Minibinder mutants against a Chloroflexota 3'-5' exonuclease

The target was a 3'-5' exonuclease from a Chloroflexota bacterium, possibly a single domain of it.

Target sequence: MDFVAIDVETANSARASICQIGVARYTGGVLTDEWVSYIDPEGEFGVWQVQIHGIQASTVEGSPTYSDVVDELYAFLDDSIVVSHSPFDQQAITKSAVRYGVRPPRAQWVDSIVVAKRTWPEHANRGYKLDQMCDQLDYEFEHHDALEDAKAAGHVAISAVKYSGNSLSKWIGGSWA

Starting binder sequence: SLKEIIRILFAAALAVFRAIYKMDPEDPEAKVLRPILRALLQQLMEARKEAGEDGGEDEELLETLNQ

Co-folded model of the target and the binder:
Amino acid sequence: MDFVAIDVETANSARASICQIGVARYTGGVLTDEWVSYIDPEGEFGVWQVQIHGIQASTVEGSPTYSDVVDELYAFLDDSIVVSHSPFDQQAITKSAVRYGVRPPRAQWVDSIVVAKRTWPEHANRGYKLDQMCDQLDYEFEHHDALEDAKAAGHVAISAVKYSGNSLSKWIGGSWA
Amino acid sequence: SLKEIIRILFAAALAVFRAIYKMDPEDPEAKVLRPILRALLQQLMEARKEAGEDGGEDEELLETLNQ
């Protein structure tokens, strides 16, 4: 199975306020490439968001903007199945592309929460949040940054494919009817 | 004290915010937790106003919960 896992952090409540992006490429179900960058959101950092991820204005001093990283980021995302753990990351990328006047990536998005719910409906009582899924799958993971979160989402997707025998392409677009 | 009340309200609101951070708004847990967070933020803003503190960040988060 070939896919890219992504996670983003936002500086404030605006989806277009990305301050960190992490991506991990999987080829044949194995991690083969990764990329992580702090992003200058060109805006304010909210107290609430900083409490969650610890990234503040001083953290991103000298970092590229979203538009500065499009070529490198889209080399991962274009023509790929892109896995994120919720719709949040797709929304953030889409809104950032609009904000900076660039095209969105040519990505086929898969939500690993939906994949997990369909693969393990019996886990409803234990939850499908990333840390809850990692505990249930015995994946040792700590929330350090967007790259580690992206890898954790990728692990959820790999585990779901191995357990169910379904391909990730079945889950593209969030058409879960 | 008023400062202690603010600290407690902030900690409670943060715990709820952390629980729903990046969560699908259609998730049943998010639907339960969002009104709780809204109420905590309203109380926190009121306490900060009484203390003469800036509540603009709390108000901004509250506005996103109304969407």
């Amino acid at each position: 199975m070939d896919f890219v896992a992504i996670d983003v952090e936002t500086a404030n409540s605006a989806r277009a306020s990305i301050c960190q992006i992490g991506v991990a490429r999987y080829t044949g179900g194995v991690l083969t490439d990764e990329w992580v960058s702090y992003i200058d959101p060109e805006g304010e950092f909210g107290v609430w968001q900083v409490q969650i991820h610890g990234i503040q204005a001083s953290t991103v001093e000298g970092s590229p903007t979203y538009s500065d990283v499009v070529d490198e980021l889209y080399a991962f995302l274009d023509d790929s199945i892109v896995v994120s753990h919720s719709p949040f990351d797709q929304q953030a990328i889409t809104k950032s592309a609009v904000r900076y006047g660039v095209r969105p990536p040519r990505a086929q998005w898969v939500d690993s929460i939906v994949v997990a719910k369909r693969t393990w409906p019996e886990h409803a009582n234990r939850g499908y949040k990333l840390d809850q899924m990692c505990d249930q799958l015995d994946y040792e993971f700590e929330h350090h940054d967007a790259l580690e979160d992206a890898k954790a989402a990728g692990h959820v997707a790999i585990s779901a494919v191995k357990y169910s025998g379904n391909s990730l392409s079945k889950w593209i677009g969030g058409s879960w009817a | 004290s008023l400062k202690e009340i603010i600290r407690i309200l902030f900690a409670a609101a943060l715990a709820v915010f952390r629980a729903i951070y990046k969560m699908d708004p259609e998730d049943p847990e998010a639907k339960v937790l969002r009104p709780i967070l809204r109420a905590l933020l309203q109380q926190l803003m009121e306490a900060r106003k009484e203390a003469g503190e800036d509540g603009g960040e709390d108000e901004e988060l509250l506005e996103t919960l109304n969407q």

All structures and binding effects here were predicted by computation, not measured.

The first mutant was Lys22His, and the predicted verdict was an impaired binder. In a binder loop, Lys22 had formed salt bridges with target Asp7 and Glu9. Histidine kept the hydrogen bonds to target Val8 and Ser86 and the contact with Phe88, but lost the bridges, probably because it is shorter and mostly uncharged.

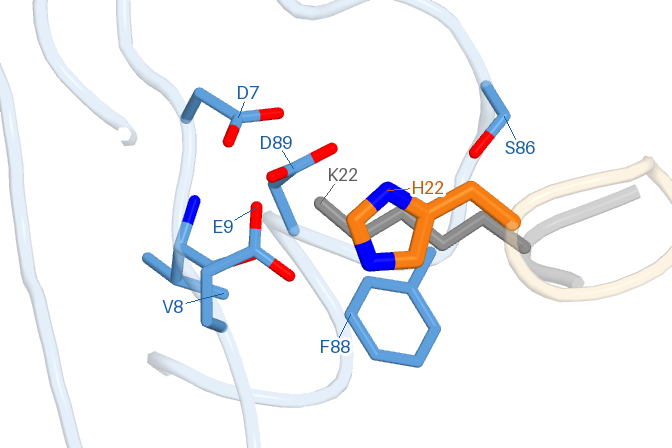
Lys22His near target Asp7, Glu9 and Phe88, with the old side chain gray, the new one orange and target residues blue. The close-ups each come from a single predicted structure, whose polar contacts are dashed; only those that persist from model to model count as bonds in the text.

The Asp58Ser mutant was predicted to engage the target more strongly than the parent. Serine, in the binder's third helix, gave up aspartate's hydrogen bond to target Trp48 and only grazed it. New hydrogen bonds from binder Glu57's backbone to Trp48, and from binder Tyr21 to target Thr10's backbone, may have compensated. This became the parent.

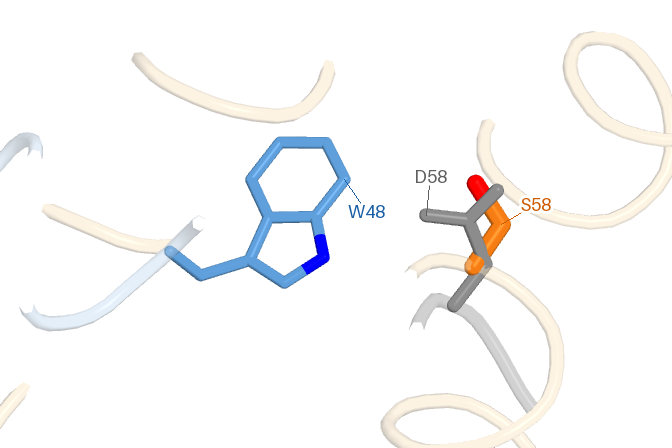
Asp58Ser beside target Trp48.

Modelling Glu29His + Glu57Arg suggested much poorer binding. Binder position 29, in the second helix, lost its salt bridge to target Lys129, while Arg57 touched target Val47 but no longer Trp48. Either loss could have been responsible.

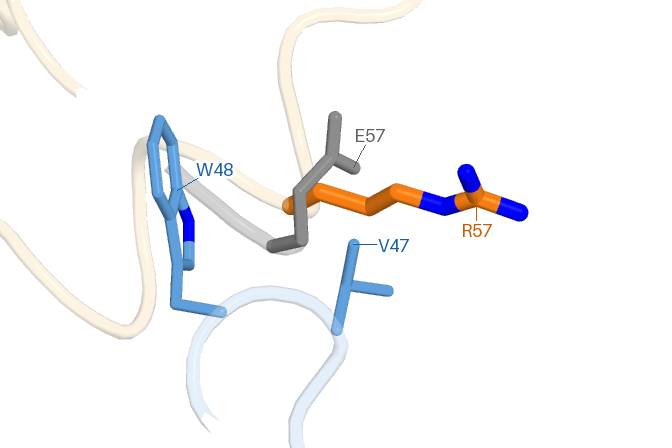
Glu57Arg beside target Val47 and Trp48.

For Glu57Asp, predicted affinity declined. The shorter acid kept the Val47 contact and the backbone hydrogen bond to target Trp48, but stopped resting against that residue, a plausible cost in this parent.

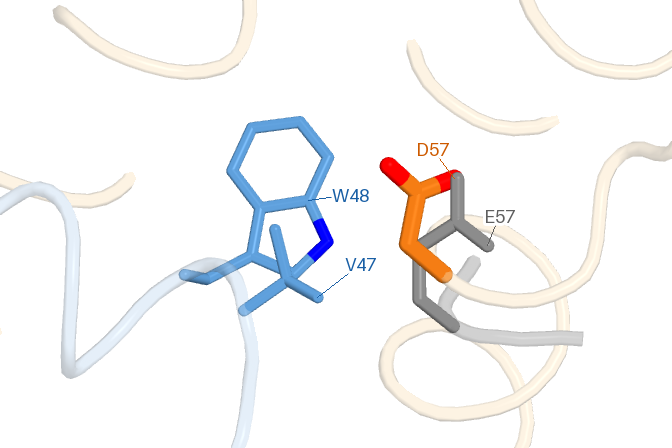
Glu57Asp beside target Val47 and Trp48.

With Asp27Trp + Leu61Val + Thr64Asp, predicted binding deteriorated sharply. The mutant could not be placed reliably on the target. In the parent, binder Leu61 had lain against target Trp48, Thr64 had hydrogen-bonded to target Ser13, and Asp27 had lacked a steady partner. No single mutation could be blamed.

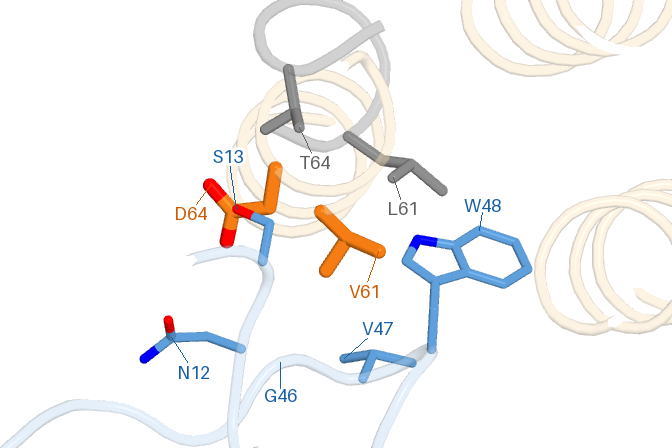
Thr64Asp and Leu61Val laid onto the parent's pose, near target Ser13 and Trp48.

For Lys22Glu, the predicted verdict was a severely impaired binder. No dependable binding arrangement emerged. A negative charge facing target Asp7 and Glu9 would presumably be repelled where lysine had been attracted.

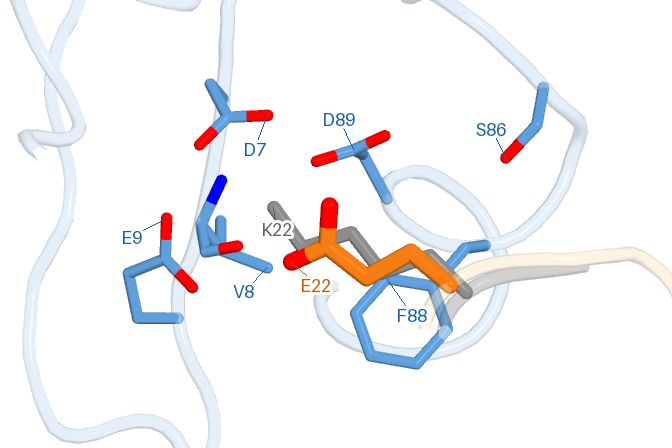
Lys22Glu near target Asp7, Glu9 and Asp89.

The Leu14Met mutant was expected to engage the target far less strongly than the parent. Like leucine, methionine in the first helix touched target Trp48 and Gln51. However, binder Leu44 lost Trp48, and binder Ala19 lost its backbone hydrogen bond to target Lys129. Leucine's branched shape may have supported the surrounding fit better.

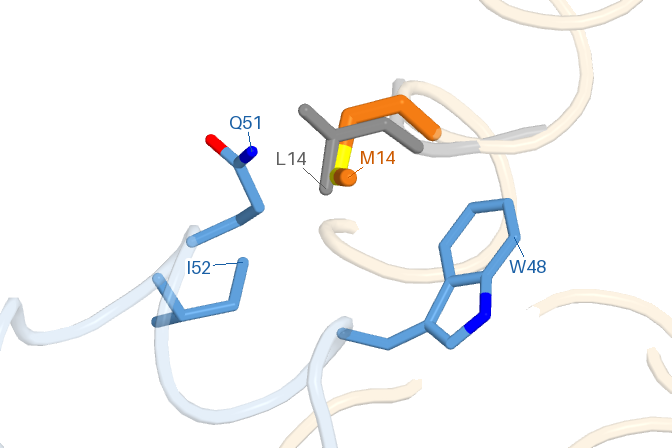
Leu14Met among target Trp48, Gln51 and Ile52.

Modelling Asp27Glu + Ala30Gly pointed to much poorer binding. Neither binder position had held a steady target contact, and the mutant's placement was uncertain, so contacts gave no explanation. Glycine might have destabilized the second helix.

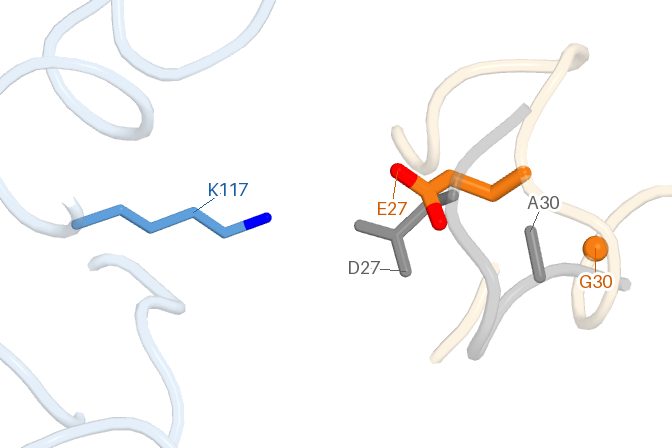
Asp27Glu and Ala30Gly, shown with target Lys117.

For Glu57Gln, predicted affinity fell steeply. The neutral amide still touched target Val47 but lost both the packing and the backbone hydrogen bond with Trp48. Since glutamine and glutamate are similar in size, the charge may have helped position this part of the binder.

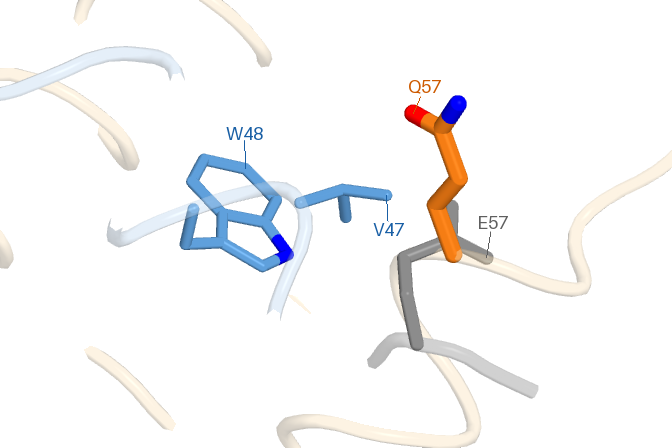
Glu57Gln beside target Val47 and Trp48.

With Glu57Asp + Glu63Ala, binding probably weakened, according to the prediction. Binder Asp57 again lacked glutamate's packing against target Trp48, and binder Ala19 lost its bond to target Lys129. Position 63 had no lasting target contact before or after, and alanine there did not rescue Asp57.

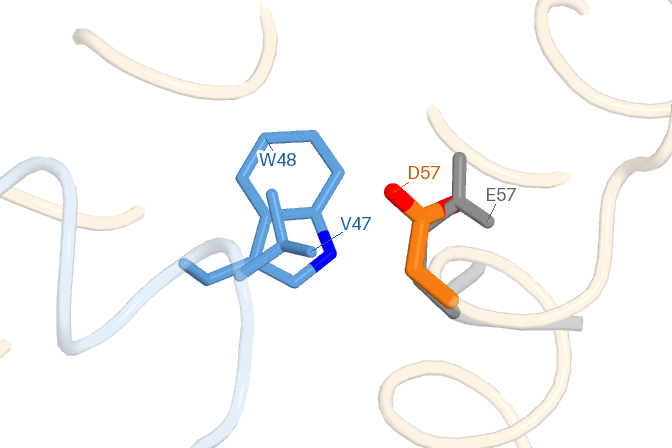
Glu57Asp, from the double mutant, beside target Val47 and Trp48.

For Phe17Tyr + Asp27Glu, the predicted verdict was an improved binder. In the first helix, tyrosine preserved the ring's contacts with target Trp48 and Ile52 and added a hydrogen bond to Gln49. The longer Glu27 reached from its loop to form a salt bridge with target Lys117. Binder Met23 also met target Lys129, while Tyr21 lost its bond to target Thr10. Neither mutation was tested alone, but the result cast suspicion on Ala30Gly in the earlier pair. This became the parent.

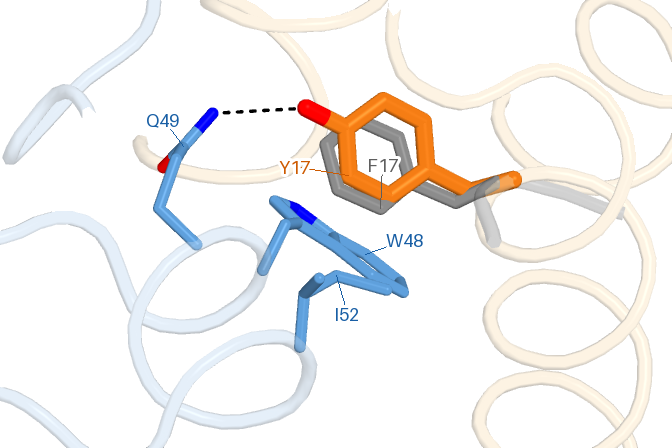
Phe17Tyr among target Trp48, Gln49 and Ile52.

On this parent, the Leu14Met mutant was predicted to engage the target less strongly. Methionine added a contact with target Ile52, but binder Phe10 lost target Gln51. Again, a change here seemed to disturb other contacts.

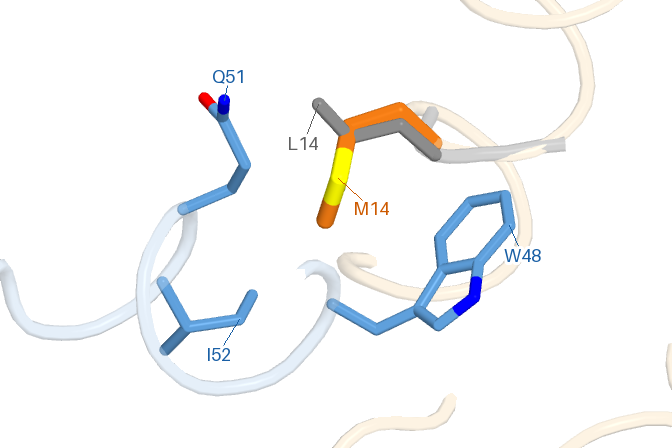
Leu14Met in the Tyr17 parent, with target Trp48, Gln51 and Ile52.

Modelling Leu61Ile suggested far poorer binding. Isoleucine still touched target Trp48, but binder Leu44 lost that residue and binder Phe10 lost target Val47 and Gln51. Branching closer to the backbone suits helices less well and may have shifted the cluster around the tryptophan.

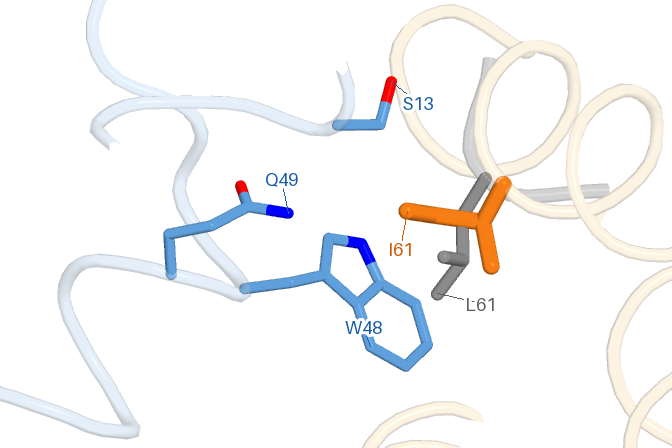
Leu61Ile near target Ser13, Trp48 and Gln49.

For Ser58Asp, predicted affinity held roughly steady. Aspartate recovered its hydrogen bond to target Trp48, while binder Glu57 lost its backbone bond there and binder Thr64 stopped resting on target Ser13. The changes apparently balanced, so serine's earlier advantage seemed to depend on context. The parent kept Ser58.

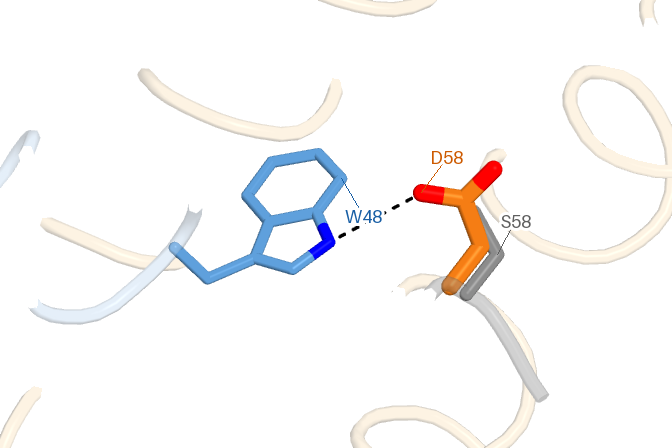
Ser58Asp beside target Trp48.

With Tyr17Lys + Glu57Phe + Leu61Met, predicted binding deteriorated greatly. Lys17 retained target Trp48 but lost Ile52 and the hydrogen bond to Gln49, and neither Phe57 nor Met61 held a steady target contact. Binder Leu44 also left Trp48. The combined erosion of this patch probably explained the drop.

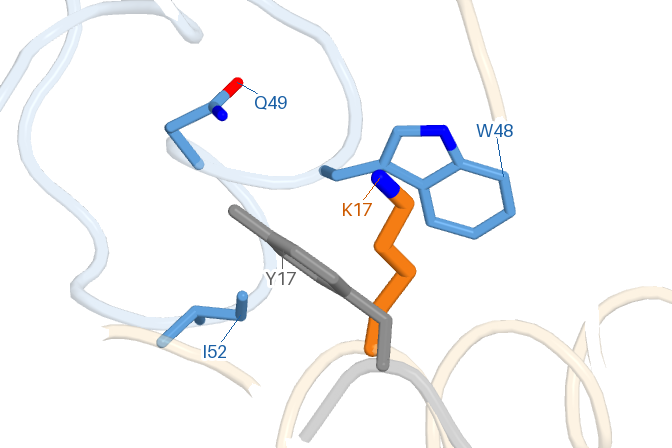
Tyr17Lys among target Trp48, Gln49 and Ile52.

For Glu57Asp + Ser58Asp + Thr64Asp, the predicted verdict was a better binder. Along the third helix, Asp57 touched target Gly46 and Val47 and hydrogen-bonded to the Val47 backbone, while Asp58 both bonded to and lay against Trp48. Asp64 stayed against target Ser13 without threonine's hydrogen bond, and binder Glu29 lost its bridge to target Lys129. Neither Glu57Asp nor Ser58Asp had helped alone, so the gain may have depended on the combination. This became the parent.

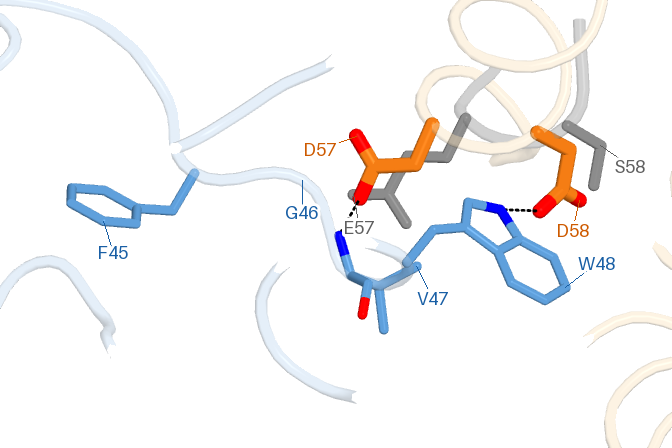
Glu57Asp and Ser58Asp near target Gly46, Val47 and Trp48.

The Leu14Tyr + Lys22Arg + Asp57Leu mutant was predicted to engage the target much less strongly than the parent. Tyr14 added target Ile52, but Arg22 bridged target Asp7 and Asp89 instead of Asp7 and Glu9 and lost the bond to Ser86. Leu57 had no steady partner. Binder Arg18 and Tyr21 also lost their hydrogen bonds to target Gln51 and Glu9, respectively. Gains elsewhere apparently could not compensate, though the mutations' effects were inseparable.

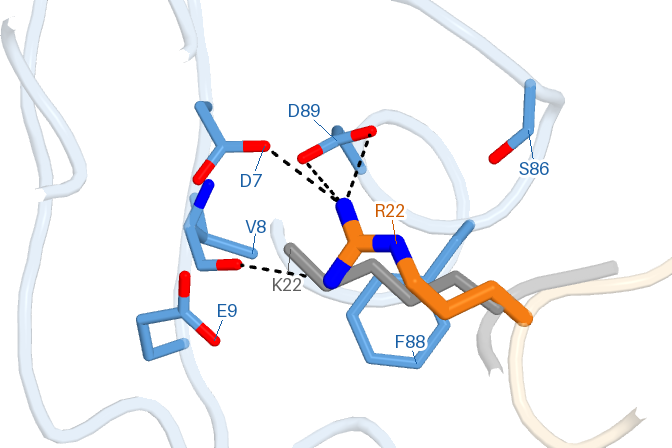
Lys22Arg near target Asp7, Glu9, Phe88 and Asp89.

Modelling Ala19His + Asp57Tyr suggested poorer binding. His19, in the first helix, added a hydrogen bond to target Lys129. Tyr57 still touched target Gly46 and Val47, but exchanged the bond to the Val47 backbone for one to target Glu44. Losing the acid may have outweighed these additions, although neither mutation was isolated.

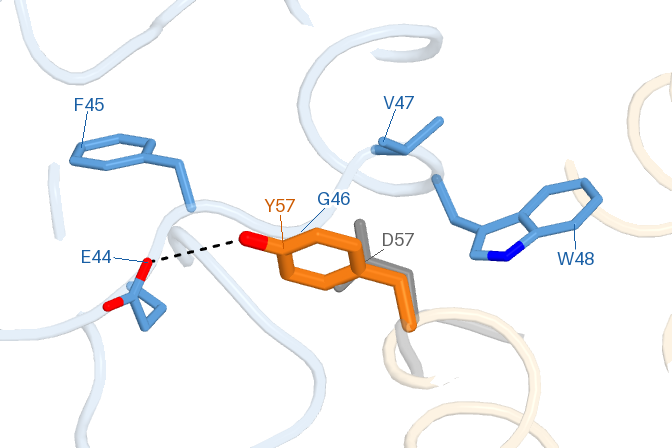
Asp57Tyr near target Glu44, Gly46 and Val47.

The best design overall was the Glu57Asp + Ser58Asp + Thr64Asp mutant, with a confidently modelled interface and far better predicted binding than the start. With position 58 back to aspartate, its net change was Phe17Tyr + Asp27Glu + Glu57Asp + Thr64Asp.

Final binder sequence: SLKEIIRILFAAALAVYRAIYKMDPEEPEAKVLRPILRALLQQLMEARKEAGEDGGDDEELLEDLNQ

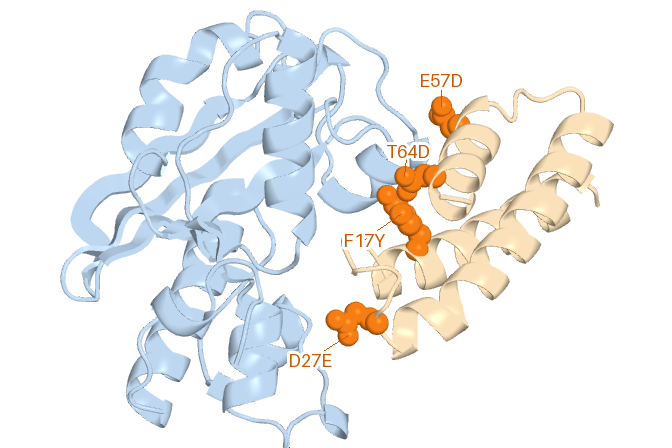
The final complex, with the target pale blue, the binder pale orange and side chains that differ from the start as orange spheres.

The predictions favored a close hydrophobic fit around target Trp48, supplied by binder Phe10, Ala13, Leu14, Tyr17, Leu41, Leu44 and Leu61. Leucine was preferred at 14 and 61, where even methionine and isoleucine, respectively, were costly. An aromatic ring suited position 17, with tyrosine also bonding to target Gln49. Target Asp7 and Glu9 favored lysine at binder position 22, supported by Tyr21's bond to Glu9, while binder Arg18 held the backbone of target Gln51.

At the edges, the predictions favored an acid at binder position 57 beside target Val47, with aspartate succeeding only alongside Asp58 and Asp64, and the best design paired Glu27 with target Lys117. They argued against histidine or an acid at 22, against removing the acid at 57 and, less certainly, against glycine at 30.